Client: What is the target, and where is the site?

Consultant: It is the PRC barrel domain of ribosome maturation factor RimM from Parvibaculum lavamentivorans. The site spans strands, loops and a short helix, mixing acidic side chains with arginines and a small hydrophobic patch.

Client: Here is the target sequence: EEGWYYADLIGLRAVGLDGRDYGRIAGVENFGAGDLLEIAPAEGGQTVLMGFTDENVPEVDIAGGRVVIDPPAGT

And the starting antibody Fv: VH: QVQLVQSGAEVKKPGASVKVSCKASGYTSTSRSMNWMRQAPGQGLEWMGWILLAKRYPTYADKFQGRVTFTLDTSISTAYMELSRLRSDDTAVYYCARMNSPVGSALVYWGQGTLVTVSS VL: DVVMTQSPLSLPVTLGQPASISCRSSQSLLNSNGNTSLHWYLQKPGQSPQLLIYLASNRASGVPDRFSGSGSGTDFTLKISRVEAEDVGVYYCMQRYDLLYTFGQGTKLEIK

Modelled complex:
């Protein structure tokens, strides 16, 4: 059983499968159609949103301080 | 309890390929990758790469890029590592291992190792 | 890539005496959450590696309290307060700050 909450994701590094730094997790929201992961770029600017799914987020490592992502094309 | 059982020892000639299997049992729902390491006789551990189970997406360490292939057969909970164009310095014990998220992705569950001997 | 350097590479120790093993990383392993992605393993003769210490200082389940880990940033130490016969083997530090795993060269601990 996994023992983490969405609040535990806030501030974790979002790292792409290619090693790219996407910034930090800013939040997880649910607007009725599924959870959305919000990522704030380290350099500032507009946040990136993606579905919080196994396909887009293949690994969550709270203790290691990182979330591994594979954003949809055009993100 | 998670267990990883690897295929038996192999003896190969230079230029051949070897395919090592790693069967998982005793699941946790959080295990999403398989890592491969090797250890030449009397030498240290070397990470070869990993494959993400959900994406079937391998990442290979630079040293092995182009010679190694990781694959999965999820119907039998088995991961495979294939190393091609074998050389004598590929003689090593090959390990599969899984990380555990609560311990910072440390490699906690290790297979028993598979000795691959490459000799003329 | 992150390079991990261990010292010493060979460590003969008298039973009952302390032992200390150093590991240095080529970059900081400190994560934004305050944890440090540095782990220690023992590989006993003829066996697969087993986790001893995770996140620099936490003992894995079943590991005796004579083992301790310390350090942050780039310099790390594994200590054994009193070496016992079953402690013989090769000790590895390993990092996973991002996606890649990197091991130190190993430290062979043996009883003299």
């Amino acid at each position: 059983e996994e023992g983490w909450y969405y609040a535990d994701l806030i501030g974790l590094r979002a790292v792409g499968l290619d090693g790219r730094d996407y910034g930090r997790i800013a939040g997880v929201e649910n607007f009725g159609a599924g959870d959305l992961l919000e990522i704030a770029p380290a350099e500032g600017g507009q946040t990136v949103l993606m579905g919080f799914t196994d396909e887009n987020v293949p690994e969550v490592d709270i203790a290691g301080g990182r979330v591994v992502i594979d954003p949809p094309a055009g993100t | 309890q998670v267990q990883l059982v690897q295929s038996g020892a192999e003896v190969k000639k230079p230029g051949a390929s070897v395919k090592v299997s790693c069967k998982a049992s005793g699941y946790t729902s959080t295990s999403r990758s398989m890592n491969w390491m090797r250890q030449a006789p009397g030498q240290g551990l070397e990470w070869m790469g990993w494959i993400l189970l959900a994406k079937r997406y391998p990442t290979y360490a630079d040293k092995f890029q182009g010679r190694v292939t990781f694959t999965l057969d999820t119907s039998i909970s088995t991961a495979y590592m294939e190393l091609s164009r074998l050389r004598s310095d590929d003689t090593a014990v090959y390990y599969c291992a899984r990380m555990n998220s609560p311990v910072g992705s440390a490699l906690v569950y290790w297979g028993q190792g598979t000795l691959v001997t490459v000799s003329s | 890539d992150v390079v991990m350097t261990q010292s010493p590479l060979s460590l003969p120790v008298t039973l009952g005496q302390p032992a200390s093993i150093s590991c240095r990383s080529s970059q900081s392993l400190l994560n934004s959450n305050g944890n440090t992605s540095l782990h220690w393993y023992l590989q006993k003769p003829g066996q697969s590696p087993q986790l001893l210490i995770y996140l620099a200082s936490n003992r894995a389940s079943g590991v005796p309290d004579r083992f301790s880990g310390s350090g942050s940033g780039t310099d790390f130490t594994l200590k054994i307060s009193r070496v016992e016969a079953e402690d013989v083997g090769v000790y590895y530090c390993m990092q996973r700050y991002d996606l890649l795993y990197t091991f130190g060269q190993g430290t062979k601990l043996e009883i003299k």

Consultant: All structures and outcomes here are computed, and none is measured. H: and L: mark the binder's heavy and light chains, and unprefixed residues are the target's. Numbering is sequential along each chain, with no antibody scheme. Each design is compared with its parent, the best so far.

Client: What does H:tyrosine 57 to lysine do?

Consultant: Computed binding is about unchanged, so the parent stays. Lysine keeps the ring's contact with Leu17 and adds a salt bridge to Asp70. However, H:Arg32 loses its bridge to Asp54, which may offset the gain.

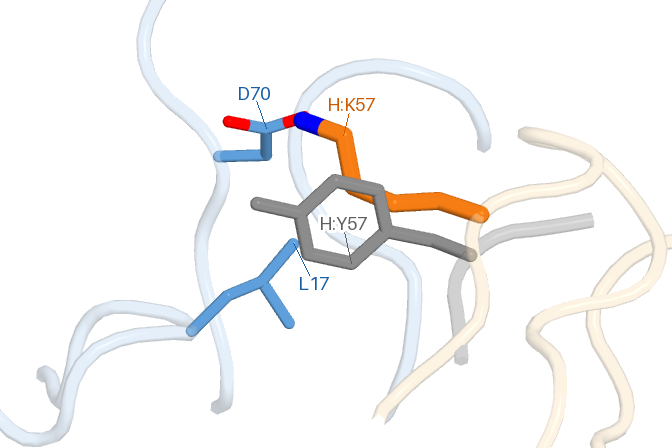
H:tyrosine 57 to lysine, with the old side chain gray, the new one orange, and target residues Leu17 and Asp70 blue. Each close-up shows one of several predicted models, with close polar atoms joined by dashes; only those that persist from model to model count as bonds in the text.

Client: And L:serine 32 to aspartate with L:arginine 96 to lysine?

Consultant: The pair ranks about level and is not kept. L:Asp32 turns a hydrogen bond with Arg24 into salt bridges with Arg13 and Arg24. L:Lys96 only grazes Asp61, giving up the arginine's bonds to Glu59 and Arg66, so the effects may cancel.

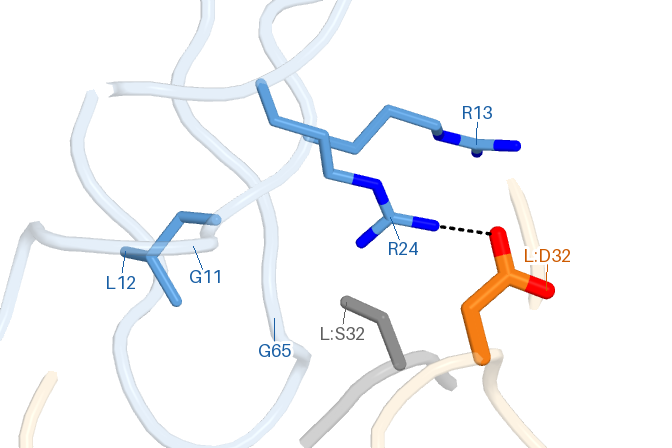
L:serine 32 to aspartate, near Arg13, Arg24 and Gly65.

Client: How about L:asparagine 33 to tyrosine?

Consultant: It underperforms in silico. The asparagine hydrogen-bonds to the helix backbone at Ile62 and Ala63, whereas the tyrosine lies against Arg13, Val15 and Arg66 in a shifted pose. L:Asn31 also loses Gly64, suggesting that a compact amide suits this helix better.

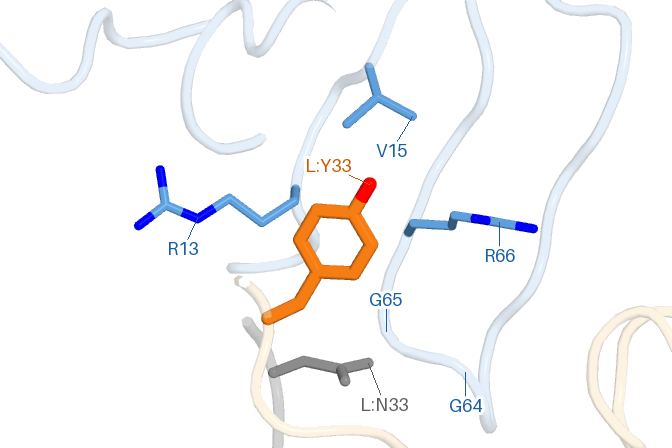
L:asparagine 33 to tyrosine, with the old binder laid onto the new pose, near Arg13, Val15 and Arg66.

Client: What about L:arginine 96 to tyrosine plus L:tyrosine 97 to leucine?

Consultant: Computed binding drops sharply. In the parent, L:Arg96 pairs with Glu59 and L:Tyr97 rests on Arg13. The new design has no reliable placement, so losing that charge pair is only a possible cause.

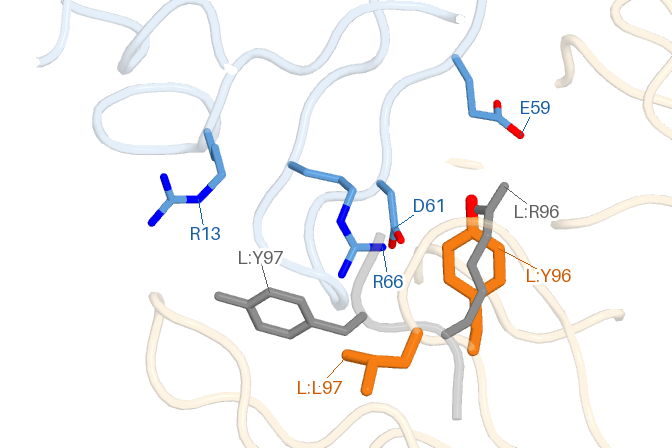
L:arginine 96 to tyrosine and L:tyrosine 97 to leucine, with Arg13, Glu59 and Arg66.

Client: And H:serine 101 to tyrosine with L:tyrosine 97 to leucine?

Consultant: This ranks slightly better and becomes the parent. H:Tyr101 trades serine's bond to the Val60 backbone for a hydrogen bond to Asp8 and packing against Ile62, plausibly through its longer reach. L:Leu97 keeps a backbone bond to Arg66 but lets go of Arg13. This design alone cannot divide the credit.

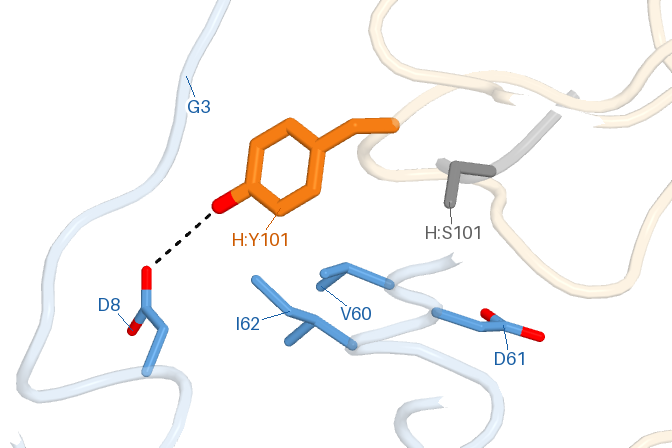
H:serine 101 to tyrosine, among Asp8, Val60 and Ile62.

Client: What happens with H:tryptophan 50 to lysine?

Consultant: It is predicted to bind about equally, and tryptophan stays. Packing against Glu59 becomes a salt bridge, but hydrogen bonds from H:Arg32 to Glu59 and H:Ser105 to Asp61 disappear, perhaps balancing it.

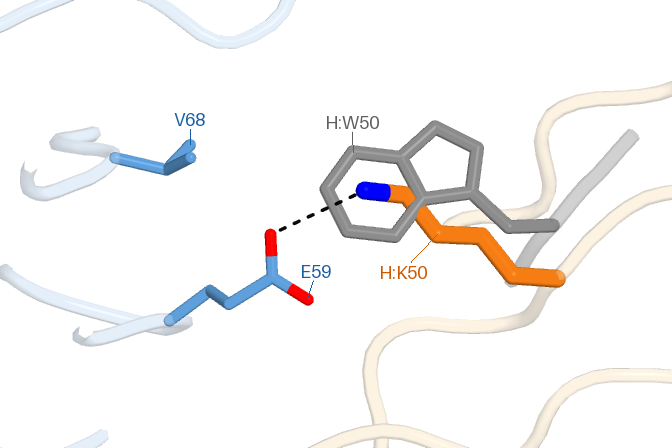
H:tryptophan 50 to lysine, beside Glu59 and Val68.

Client: And H:glycine 104 to asparagine?

Consultant: Computed binding goes down slightly. Glycine only brushes Asp61 and Ala63, while asparagine bonds to the Val60 backbone and leans on Asp61. H:Arg32 and H:Ser33 lose hydrogen bonds to Glu59, so filling this space may cost more than it returns.

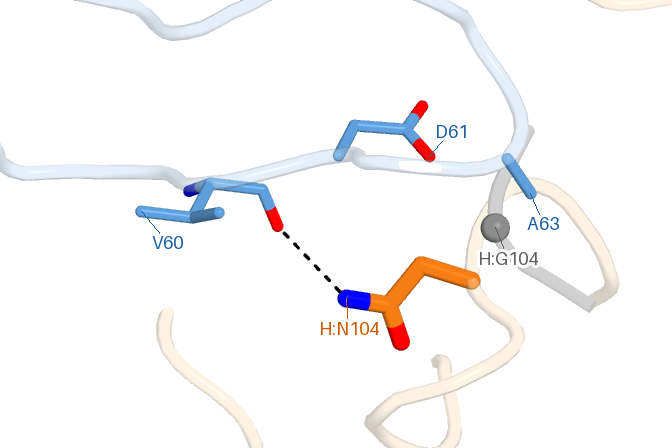
H:glycine 104 to asparagine, near Val60, Asp61 and Ala63.

Client: How does L:leucine 97 to tyrosine fare with L:aspartate 98 to glutamate?

Consultant: That design is less likely to bind, by the model. Both parent residues hold Arg66 through their backbones. The new pose is too uncertain for contacts to explain the drop.

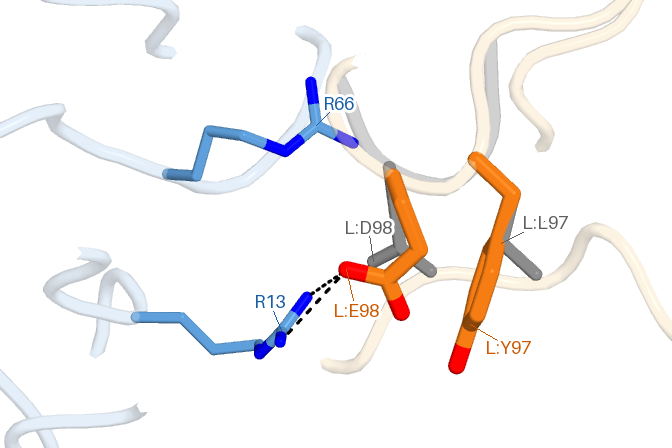
L:leucine 97 to tyrosine and L:aspartate 98 to glutamate, with Arg13 and Arg66.

Client: What about H:tyrosine 101 to serine?

Consultant: It ranks worse. Serine contacts Glu2 instead of Asp8 and Ile62. Because this reverses a single substitution, it shows that the predictions favor tyrosine here when L:Leu97 is present.

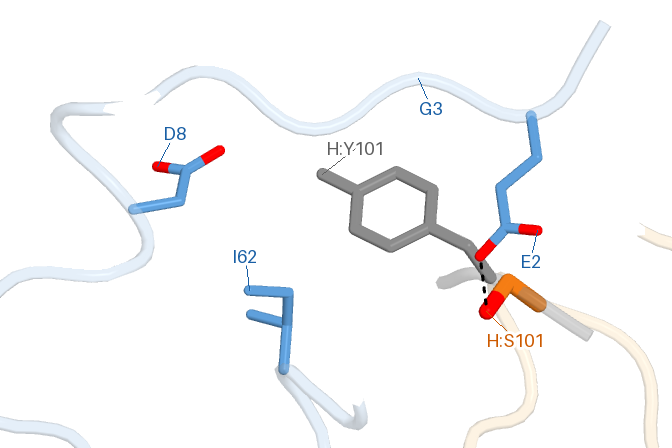
H:tyrosine 101 to serine, among Glu2, Asp8 and Ile62.

Client: And H:threonine 30 to histidine plus L:asparagine 31 to glutamate?

Consultant: Together they underperform in silico. The threonine touches Gly3 and Trp4, and the asparagine bonds to the backbone of Ala63 and Gly64. Glutamate lacks the amide's hydrogen-bond donor, which could matter, but no dependable pose emerges and either substitution might be responsible.

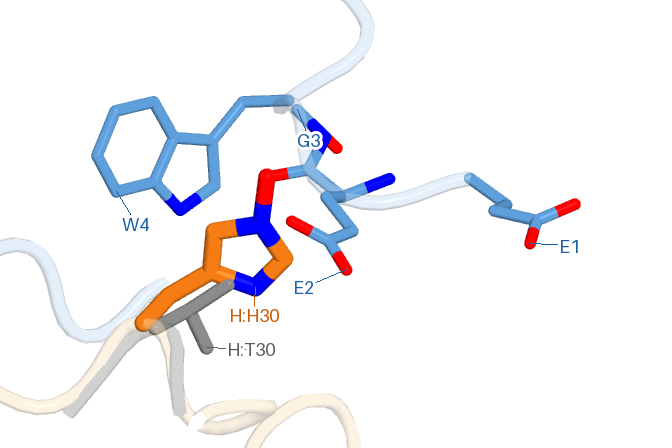
H:threonine 30 to histidine, near Glu2, Gly3 and Trp4.

Client: What does H:lysine 55 to histidine do?

Consultant: It is predicted to bind worse. Histidine keeps the bond to the Glu55 backbone, but lysine's salt bridges with Glu55 and Asp70 give way to a hydrogen bond with Asp70. These acids probably prefer a full positive charge to a mostly neutral ring.

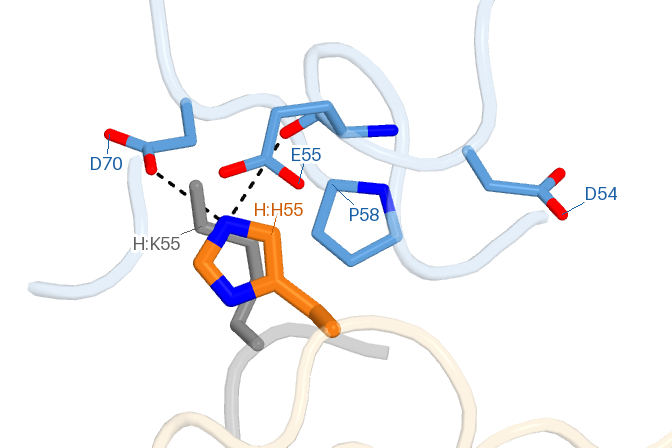
H:lysine 55 to histidine, beside Glu55, Pro58 and Asp70.

Client: How about H:serine 33 to leucine?

Consultant: Computed binding goes up slightly, making this the parent. Leucine packs against Glu59 where serine hydrogen-bonds to it. H:Ser31 takes over that bond and H:Thr30 pairs backbone to backbone with Val60, so the benefit may come from the loop resettling.

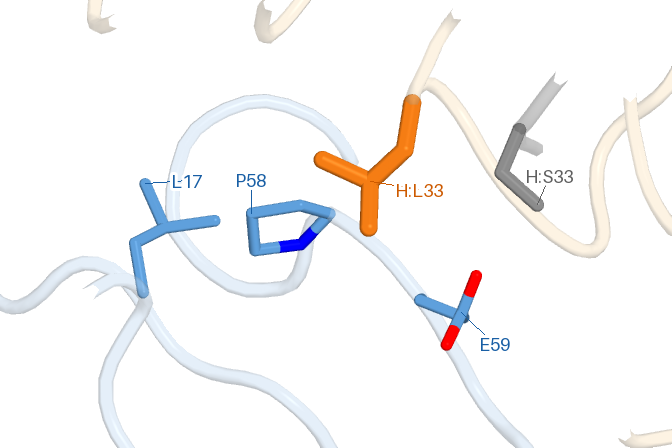
H:serine 33 to leucine, near Leu17, Pro58 and Glu59.

Client: And H:serine 31 to tyrosine with L:aspartate 98 to tyrosine?

Consultant: This ranks far worse. In the parent, the serine bonds to Glu59 and the aspartate pairs with Arg13. Bulky rings could disrupt either contact, though the model cannot place this binder with confidence.

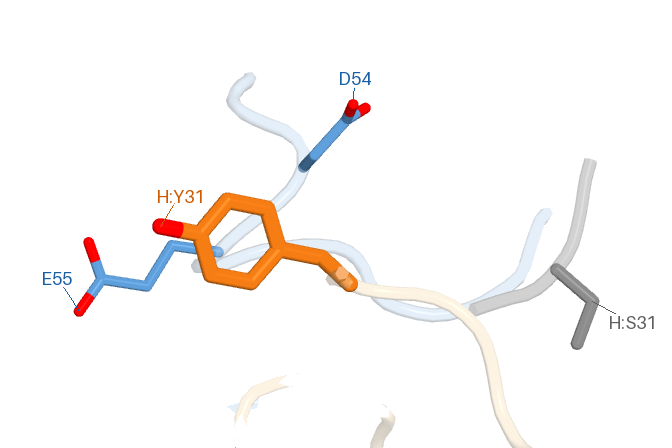
H:serine 31 to tyrosine, with the old binder laid onto the new pose, near Asp54 and Glu55.

Client: What about H:alanine 54 to threonine with H:tyrosine 57 to lysine?

Consultant: The pair outperforms the parent in silico and is carried forward. Alanine has no consistent contact, whereas threonine meets Asp54 and Glu55. Lysine keeps tyrosine's packing against Asp70, adds a salt bridge to it and touches Leu17. H:Lys57 alone makes little difference in the starting design, so the gain could reflect threonine, the combination or the changed parent.

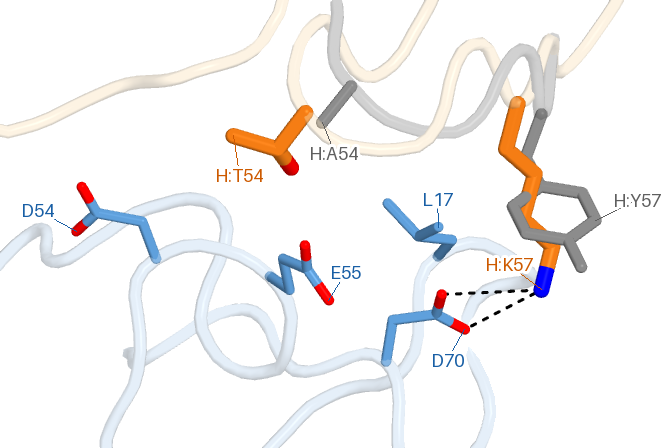
H:alanine 54 to threonine and H:tyrosine 57 to lysine, with Leu17, Asp54, Glu55 and Asp70.

Client: And H:methionine 99 to phenylalanine?

Consultant: By the model, it is less likely to bind. Both side chains lie against Glu59 and Asp61, but with phenylalanine, H:Ser105 loses its hydrogen bonds to Asp61. The rigid ring may disturb a loop that flexible methionine accommodates.

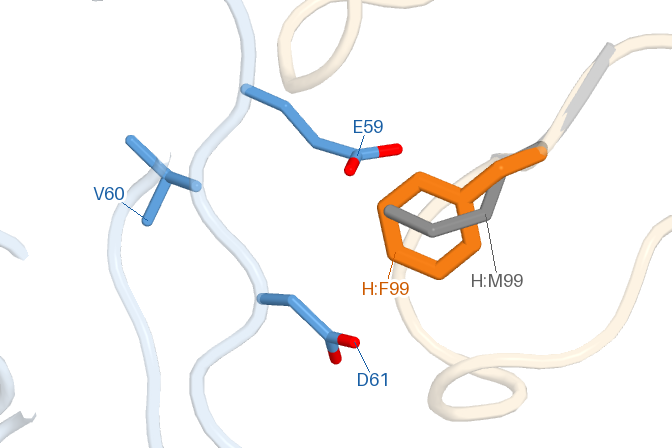
H:methionine 99 to phenylalanine, near Glu59, Val60 and Asp61.

Client: Which design is best overall?

Consultant: The one carrying H:Leu33, H:Thr54, H:Lys57, H:Tyr101 and L:Leu97. It ranks far better than the start, with a moderately confident predicted interface.

Its sequence is: VH: QVQLVQSGAEVKKPGASVKVSCKASGYTSTSRLMNWMRQAPGQGLEWMGWILLTKRKPTYADKFQGRVTFTLDTSISTAYMELSRLRSDDTAVYYCARMNYPVGSALVYWGQGTLVTVSS VL: DVVMTQSPLSLPVTLGQPASISCRSSQSLLNSNGNTSLHWYLQKPGQSPQLLIYLASNRASGVPDRFSGSGSGTDFTLKISRVEAEDVGVYYCMQRLDLLYTFGQGTKLEIK

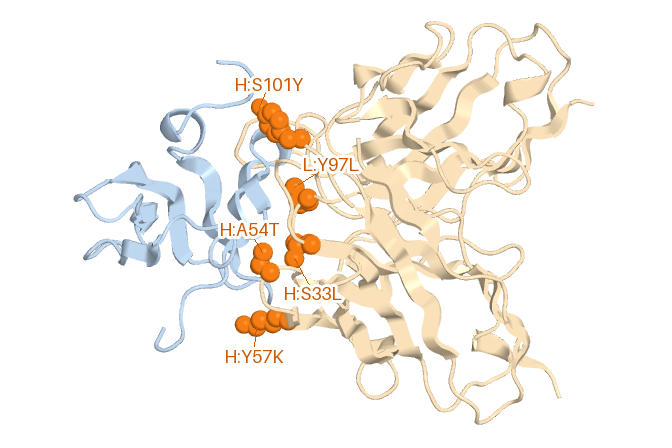
The final complex, with the target pale blue, the binder pale orange and the substituted side chains as orange spheres.

Client: So what does this target want from a binder?

Consultant: The predictions favor lysines at H:55 and H:57 facing Asp70, with the clearer evidence for H:55, while H:Arg32 pairs with Asp54 and L:Arg96 with Glu59. Nonpolar H:Leu33, H:Trp50, H:Leu52 and L:Leu99 cover Val15, Leu17 and Pro58. Tyrosine is preferred at H:101, where it ends up against Gly3 and Trp4, and methionine at H:99.

Small polar residues supply hydrogen bonds: H:Ser31 to Glu59, H:Ser105 to Asp61, and L:Asn31, L:Asn33 and L:Asn35 to the helix backbone. The backbone of L:96 to L:98 holds Arg66.

The predictions disfavor the aromatic substitutions at L:33 and H:99 and, mildly, asparagine at H:104. Tyrosines at H:31, L:96 and L:98 are suspect, though each appears only in a paired substitution. A new salt bridge need not raise computed binding when other contacts are lost along with it.